Student: The target is the CRISPR-associated endoribonuclease Cas2 from Megasphaera, with this sequence: MEVVLSMRYLICYDIADTKLRTKVAKYLEGFAFRIQYSVFMCENTEKGMAEVYKRLIVLTHDASKKAILIVPLCRSCESKMKTLGTAIESETYCIIA

The starting nanobody is: EVQLVESGGGLVQPGGSLRLSCAASGSIFSFNNNAWYRQAPGKGRELVAGINRNGFTLYADSVKGRFTISRDNAKNTLYLQMNSLRPEDTAVYYCAFIDFDEETEEETNYWGQGTLVTVSS

Folding the sequences together gives this model.
């Protein structure tokens, strides 16, 4: 039986409605660190992130204009991230679908 | 008018420890995020450790298990305890206090001037 491993995840979103966007941000603040206005980072298991995904579906069910991207990062990949800018320097992409 | 002052840097041998402090002054009472960043010569600034208003912490993988971020809200002070230091930890360390405003869609960033940590034999 393999050990259940935690991984690093980026959670990126583009949500037009301010009330809904606020609810999503407050939810994510319970278990993730906000690195940019619409980008959070957390550490979680695959099972734990499946629960996060289900909650995001429920929270955003009625939104007509939304994009949410959840990106797993390998253990060494975070150290290869590059940032640019005057705030939190990050070269993380957010993809709107 | 917010000012952040880092202290506690210095020269230390590999395996040693340092404790960084970041004292905030001015009217800073509600923060979404507090963090420590570092910048080594010729490299970009990287997140070392973060703590949000709920007390959730996040660490760069390279420092996990060796560094501990903490905050004393009564003193408006952020700390970074650095143990088992390695030459690769040599950098200027910056504290950051960051606020995210959902209504205005603005983020406001306050940075300190930095404190140098040198780890060498």
């Amino acid at each position: 039986m393999e050990v259940v491993l935690s991984m690093r995840y980026l959670i990126c979103y583009d949500i037009a409605d301010t009330k809904l966007r606020t609810k999503v941000a407050k939810y994510l603040e319970g278990f993730a660190f906000r690195i940019q206005y619409s980008v959070f980072m957390c550490e979680n298991t695959e099972k734990g992130m499946a629960e996060v995904y289900k909650r995001l579906i429920v929270l955003t069910h009625d939104a007509s204009k939304k994009a949410i991207l959840i990106v797993p990062l390998c253990r060494s990949c975070e150290s290869k991230m590059k940032t640019l800018g005057t705030a939190i320097e990050s070269e993380t992409y957010c993809i709107i679908a | 008018e917010v000012q952040l002052v880092e202290s506690g840097g210095g020269l230390v041998q590999p395996g040693g420890s340092l404790r960084l402090s970041c004292a905030a002054s001015g009217s800073i009472f509600s923060f979404n995020n507090n963090a420590w960043y570092r910048q080594a010569p010729g490299k970009g600034r990287e997140l070392v450790a973060g703590i949000n208003r709920n007390g959730f912490t996040l660490y760069a993988d390279s420092v996990k298990g060796r560094f501990t971020i903490s905050r004393d809200n009564a003193k408006n002070t952020l700390y970074l305890q650095m143990n088992s230091l390695r030459p690769e930890d040599t950098a200027v360390y910056y504290c950051a206090f960051i606020d995210f405003d959902e209504e205005t869609e603005e983020e406001t960033n306050y940075w300190g001037q930095g404190t140098l940590v040198t780890v060498s034999s």

Tutor: All the structures and binding outcomes here come from prediction, and none from measurement.

Student: Numbering sequentially along each chain, what do p.Gly50Trp and p.Phe56Leu do in the nanobody's CDR2?

Tutor: The variant is predicted to bind more weakly. Gly50 only grazes target Phe33, whereas Trp50 lies against target Phe33, Arg34 and Ile35. But Leu56 loses Phe56's contact with target Ala32, and binder Asn33 and Leu47 come off target Phe33. The bulky tryptophan may displace its neighbours.

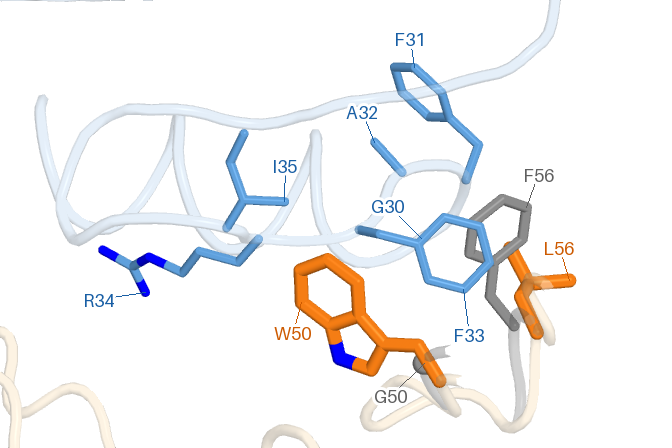
Binder p.Gly50Trp and p.Phe56Leu near target Phe31 to Ile35, with old side chains gray, new ones orange and target residues blue. Here and below, any dashes link polar atoms that lie close in one sampled model; only those that persist from model to model count as bonds in the text.

Student: What about p.Leu58Asp in CDR2 with p.Glu102Ile in CDR3?

Tutor: Predicted binding is much weaker, with no reliable pose. In the starting design, Leu58 rests on target Arg8, Phe33 and Met41, while Glu102 forms salt bridges with target Arg21 and Arg34. Putting a charge on a largely greasy patch and removing one from between two arginines could both be costly.

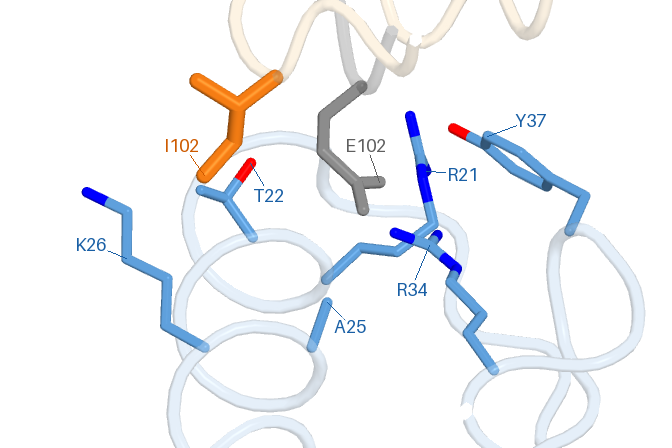
Binder p.Glu102Ile, laid onto the earlier pose, near target Arg21, Arg34 and Tyr37.

Student: And p.Asn33Tyr in CDR1 with p.Phe100Ser in CDR3?

Tutor: This pair is predicted to bind far more weakly and cannot be placed with confidence. Binder Asn33 normally touches target Phe33 and hydrogen-bonds to the target's Arg34 backbone, while Phe100 covers target Arg34, Gln36 and Tyr37. Tyrosine may be too large for the first site and serine too small for the second.

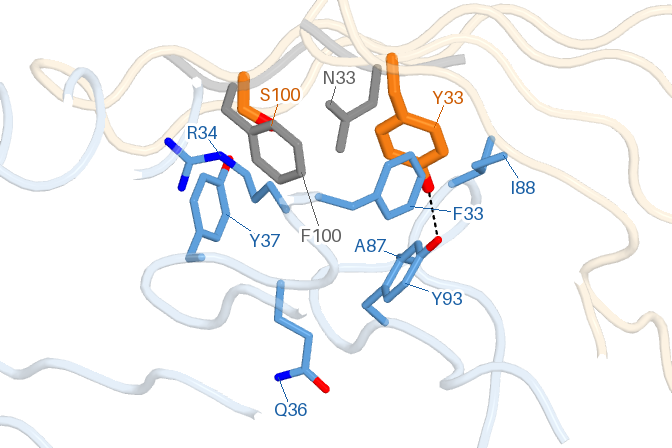
Binder p.Asn33Tyr and p.Phe100Ser near target Phe33, Arg34, Gln36 and Tyr37.

Student: How do p.Ile51Val and p.Leu58Gln fare in CDR2?

Tutor: They weaken predicted binding. Position 51 just brushes target Phe33 either way. Gln58 keeps that contact but loses leucine's hold on target Arg8 and Met41, and binder Phe56 slips off target Phe33. A polar amide probably suits this patch less well than a hydrocarbon.

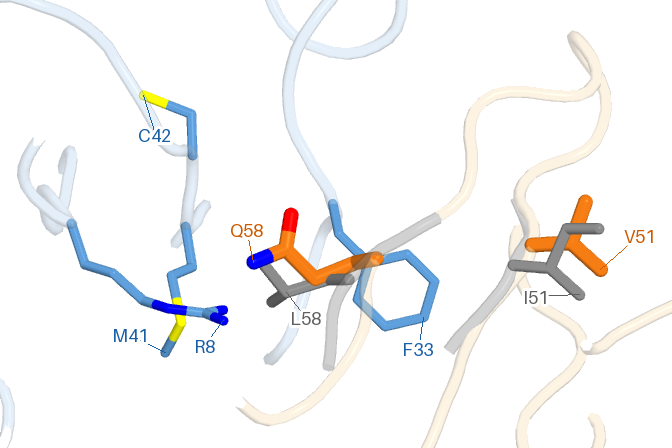
Binder p.Ile51Val and p.Leu58Gln near target Arg8, Phe33 and Met41.

Student: What follows from p.Asn32Tyr in CDR1 with p.Phe56Glu?

Tutor: The nanobody is predicted to bind more weakly. Asn32 grazes target Glu29, and Tyr32 finds no steady partner. Phe56 lies on target Phe31, Ala32 and Phe33, but Glu56 only skims target Glu29 to Phe31. The pose moves, and binder Asn33 loses its hydrogen bond. An acid plausibly fits poorly on a nonpolar surface beside another acid.

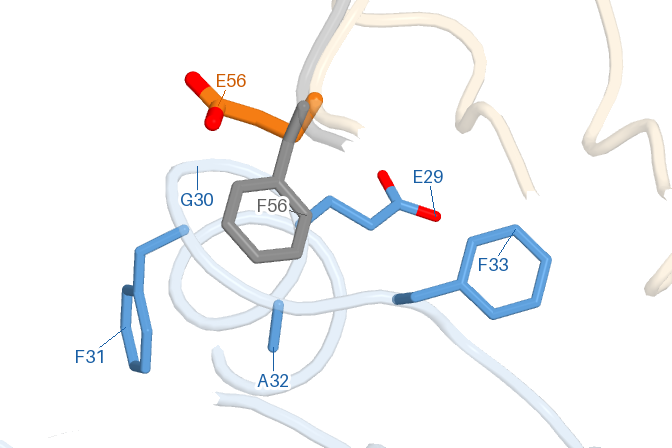
Binder p.Phe56Glu near target Glu29 to Phe33.

Student: What if p.Leu58Phe accompanies p.Phe100Leu?

Tutor: Weaker binding is predicted. Phe58 keeps leucine's three partners, but Leu100 leaves target Gln36 and Tyr37 and scarcely reaches target Arg34. The nanobody shifts, breaking hydrogen bonds from its Asn52 and Asn54 to the target backbone. I suspect the missing ring at 100, though the pair does not isolate it.

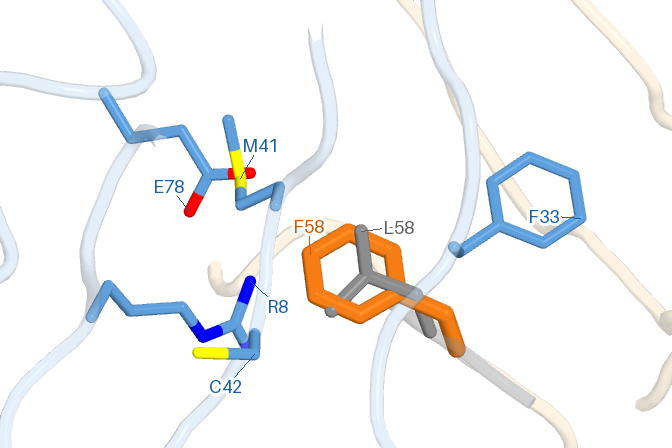
Binder p.Leu58Phe near target Arg8, Phe33 and Met41.

Student: And p.Phe100Asp with p.Asp101Gly in CDR3?

Tutor: The model predicts much weaker binding and offers no trustworthy pose. Asp101 hardly touches target Tyr37, so the larger loss is probably Phe100's broad contact with target Arg34, Gln36 and Tyr37. Glycine may also loosen the loop.

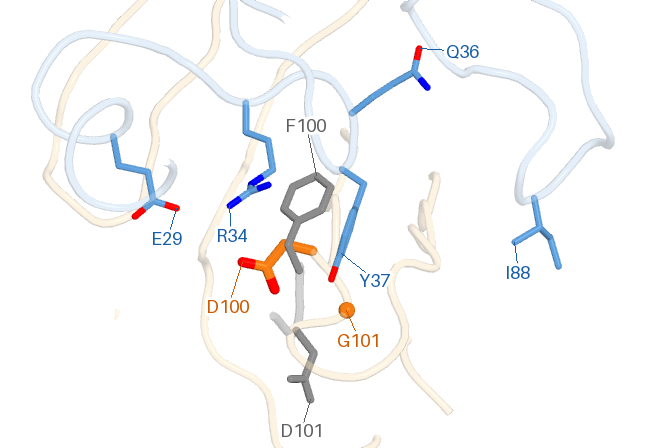
Binder p.Phe100Asp and p.Asp101Gly near target Arg34, Gln36 and Tyr37.

Student: What do p.Leu58Pro and p.Tyr59Asn do in CDR2?

Tutor: Together they are predicted to bind more weakly. Of leucine's partners, Pro58 keeps only target Phe33, and Asn59 lacks Tyr59's backbone hydrogen bond to target Arg8. The pose shifts, and binder Glu107 loses its bond to the target's Tyr37 backbone. Proline may distort this stretch. The starting nanobody remains the best design so far.

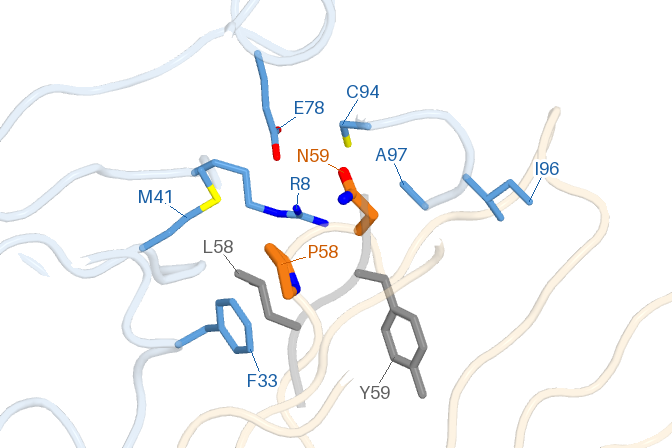
Binder p.Leu58Pro and p.Tyr59Asn near target Arg8, Phe33 and Met41.

Student: How about p.Leu58Trp with p.Glu105Arg in CDR3?

Tutor: This variant is predicted to bind more tightly and becomes the best design so far. Trp58 keeps leucine's partners and adds target Cys42 and Glu43. Arg105 still lies on target Arg21 and Tyr37, trading glutamate's salt bridge with Arg21 for a hydrogen bond to the target's Ile15 backbone. The new contacts apparently outweigh the adjacent positive charges and two backbone bonds lost by binder Asn52 and Asn54.

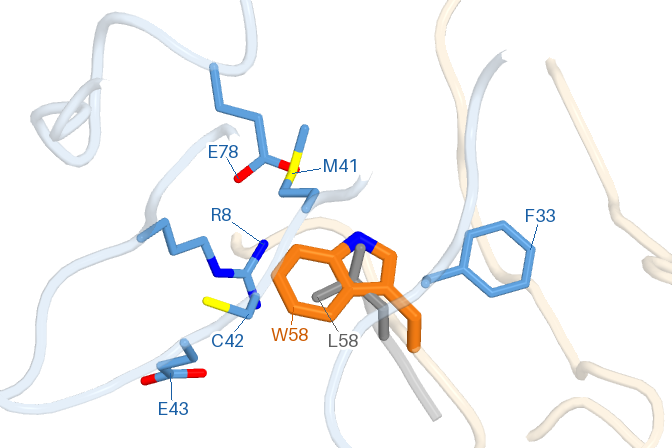
Binder p.Leu58Trp near target Arg8, Phe33 and Met41 to Glu43.

Student: On that background, what about p.Asn52Leu in CDR2 with p.Phe100Leu?

Tutor: Predicted binding falls sharply, leaving no dependable pose. Leucine's side chain cannot reproduce Asn52's hydrogen bond to the target's Glu29 backbone, and position 100 again loses the ring that lies on target Arg34, Gln36 and Tyr37. Either loss could matter.

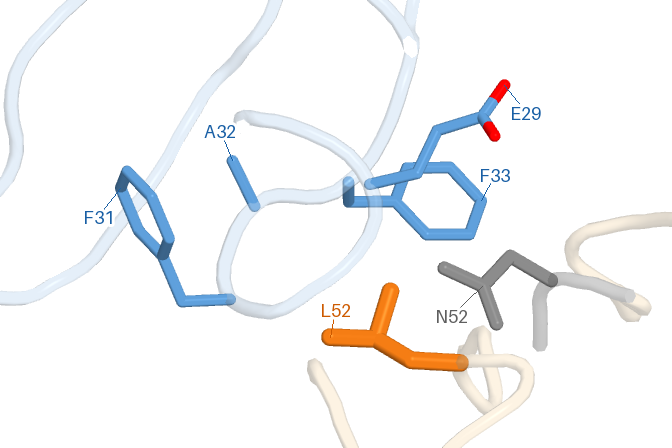
Binder p.Asn52Leu near target Glu29, Phe31, Ala32 and Phe33.

Student: And p.Asp101Glu with p.Arg105His?

Tutor: Predicted binding is about the same, so neither is kept. Glu101 gains a backbone hydrogen bond to target Tyr37, which Asp101 only brushes. His105 stays against target Arg21 and Tyr37, and hydrogen-bonds to Arg21 instead of target Ile15. These exchanges may balance out.

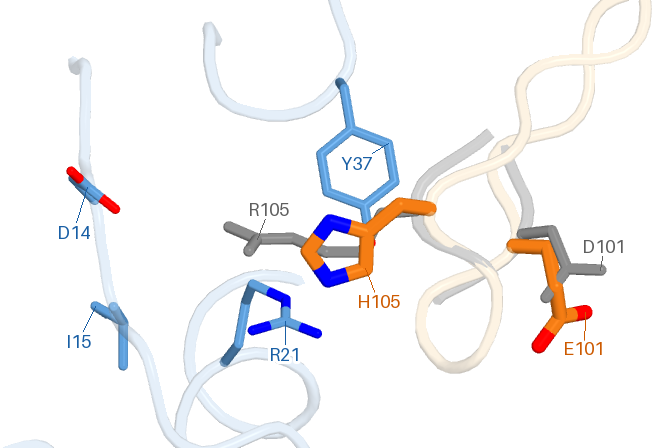
Binder p.Asp101Glu and p.Arg105His near target Ile15, Arg21 and Tyr37.

Student: What happens with p.Phe56Val and, in CDR3, p.Glu106Thr?

Tutor: The pair is predicted to bind more tightly, and both join the best design so far. Val56 keeps target Phe31 and Ala32 but gives up target Phe33, while position 106 only grazes target Tyr37 before and after. Binder Asn52 and Asn54 regain their bonds to the target's Ala32 and Glu29 backbone, and Glu102 settles against target Tyr37. A compact valine may let CDR2 sit better, though threonine could also contribute.

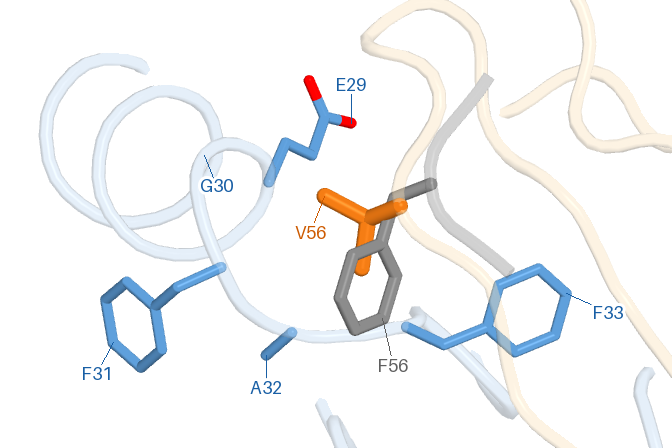
Binder p.Phe56Val near target Glu29 to Phe33.

Student: What about p.Asn33Asp with p.Phe100Tyr?

Tutor: The prediction shows little change, and neither is carried forward. Asp33 loses asparagine's packing on target Phe33 and its bond to the target's Arg34 backbone. Tyr100 preserves all of phenylalanine's partners, target Arg34, Gln36 and Tyr37, which supports the idea that this site favors an aromatic ring.

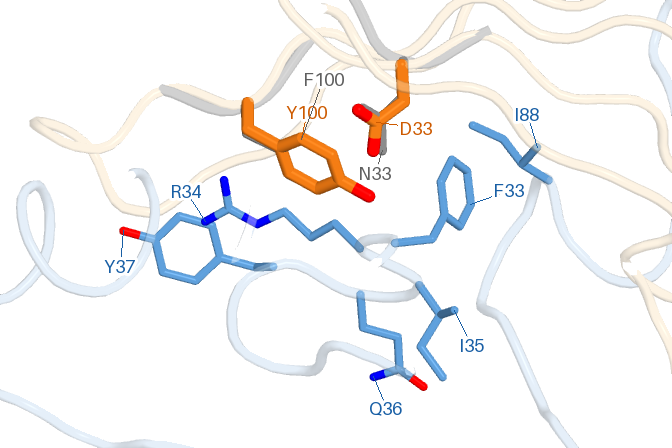
Binder p.Asn33Asp and p.Phe100Tyr near target Phe33, Arg34, Gln36 and Tyr37.

Student: And p.Ile51Thr with p.Glu107Thr in CDR3?

Tutor: They are predicted to bind about as tightly and are not kept. Position 51 stays marginal, and the shorter Thr107 loses glutamate's hydrogen bond to the target's Tyr37 backbone. Binder Asn52 lets go of target Ala32 and Phe33, but framework Trp111 gains contact with target Ala87, perhaps compensating.

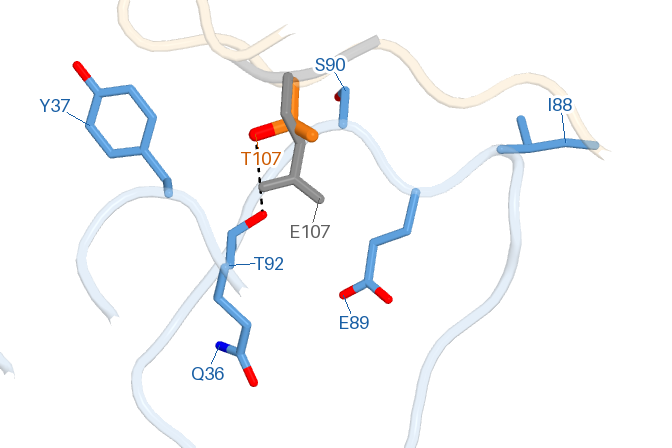
Binder p.Glu107Thr near target Gln36, Tyr37, Glu89 and Thr92.

Student: How do p.Tyr59Arg and p.Glu102Pro compare?

Tutor: This variant is predicted to bind much more weakly. Arg59 keeps the backbone hydrogen bond to target Arg8. Pro102 keeps a backbone bond to target Arg21, but loses both of glutamate's salt bridges and its contacts with target Thr22 and Tyr37. Binder Glu107's hydrogen bond goes too, and a few new CDR3 contacts do not make up the difference. As with isoleucine, the missing acid is the likeliest cause.

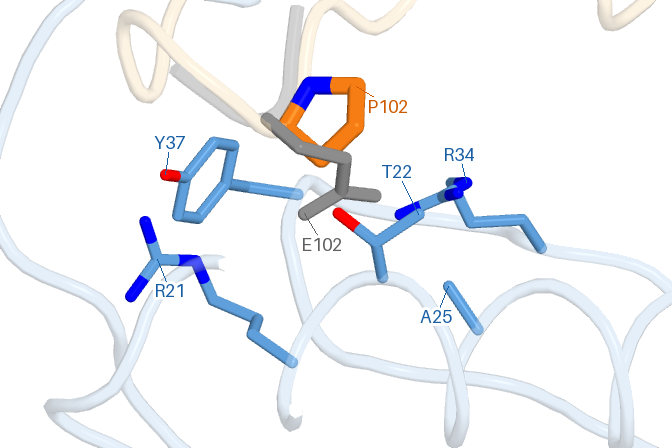
Binder p.Glu102Pro near target Arg21, Thr22, Arg34 and Tyr37.

Student: What do p.Arg105Lys and p.Glu107Gln do?

Tutor: They leave predicted binding essentially unchanged and are set aside. Like arginine, Lys105 lies on target Arg21 and Tyr37 despite the like charge. Gln107 keeps the bond to the target's Tyr37 backbone, so that contact seems not to need an acid. Binder Tyr110 also picks up target Ser90.

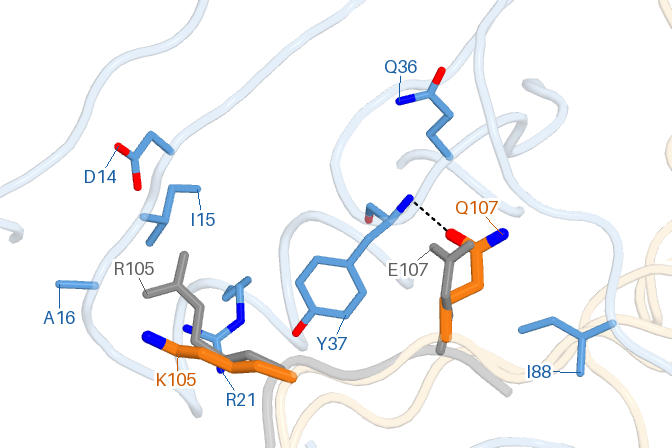
Binder p.Arg105Lys and p.Glu107Gln near target Arg21, Gln36 and Tyr37.

Student: And p.Trp58Leu with p.Asn109Tyr in CDR3?

Tutor: Tighter binding is predicted, and both are kept. The restored Leu58 holds target Phe33 and Met41 but drops tryptophan's contacts with target Arg8 and Cys42, and binder Leu47 leaves target Phe33. Asn109 only skims target Ile88, whereas Tyr109 rests on target Ala87. That added surface may help, but the contacts do not fully explain the gain.

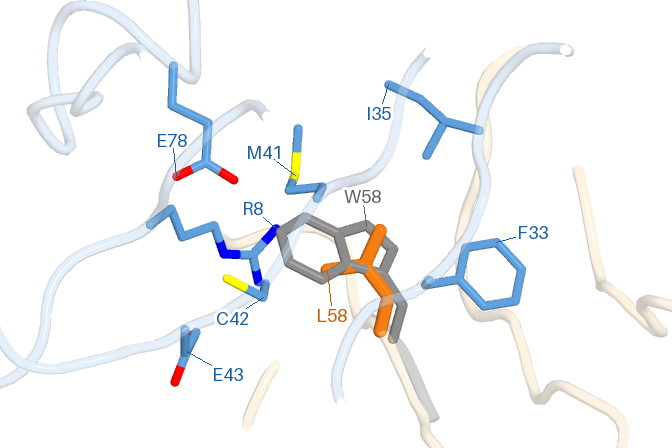
Binder p.Trp58Leu near target Arg8, Phe33, Met41 and Cys42.

Student: Which design is best overall?

Tutor: The one carrying p.Phe56Val, p.Glu105Arg, p.Glu106Thr and p.Asn109Tyr. It is predicted to bind far more tightly than the starting nanobody, with moderate confidence in its interface. Its sequence is: EVQLVESGGGLVQPGGSLRLSCAASGSIFSFNNNAWYRQAPGKGRELVAGINRNGVTLYADSVKGRFTISRDNAKNTLYLQMNSLRPEDTAVYYCAFIDFDEETRTETYYWGQGTLVTVSS

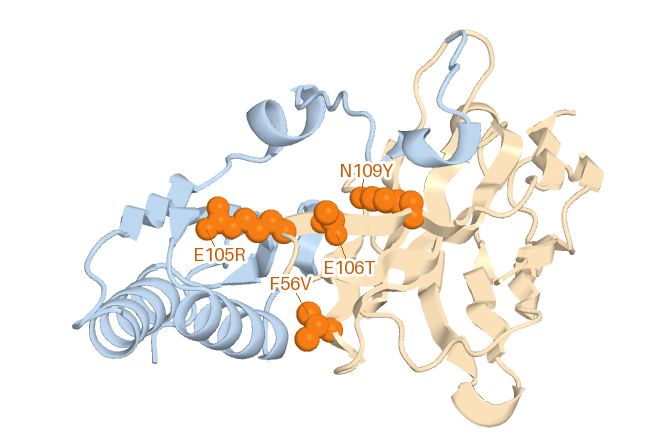
The whole final complex, with the target pale blue, the binder pale orange and side chains that differ from the start as orange spheres.

Student: So what does this target want from a binder?

Tutor: Substitutions came in pairs, so single-position preferences are inferences. In CDR3, the predictions favor an aromatic ring at 100 against target Arg34, Gln36 and Tyr37, and glutamate at 102 between target Arg21 and Arg34. Position 105 accepts arginine, lysine or histidine along target Arg21 and Tyr37, and tyrosine at 109 usefully appears to reach target Ala87.

Around target Phe31 to Phe33 and Met41, they favor nonpolar side chains: compact valine at binder position 56, and leucine or tryptophan at 58. Binder Asn33, Asn52 and Asn54 supply hydrogen bonds to the target backbone, while positions 51 and 107 look tolerant.

The predictions argue against losing the ring at 100 or the acid at 102, placing an acid at 56, or putting a polar residue or proline at 58. Bulky rings at 33 and 50, and leucine at 52, also appear only in variants predicted to bind more weakly.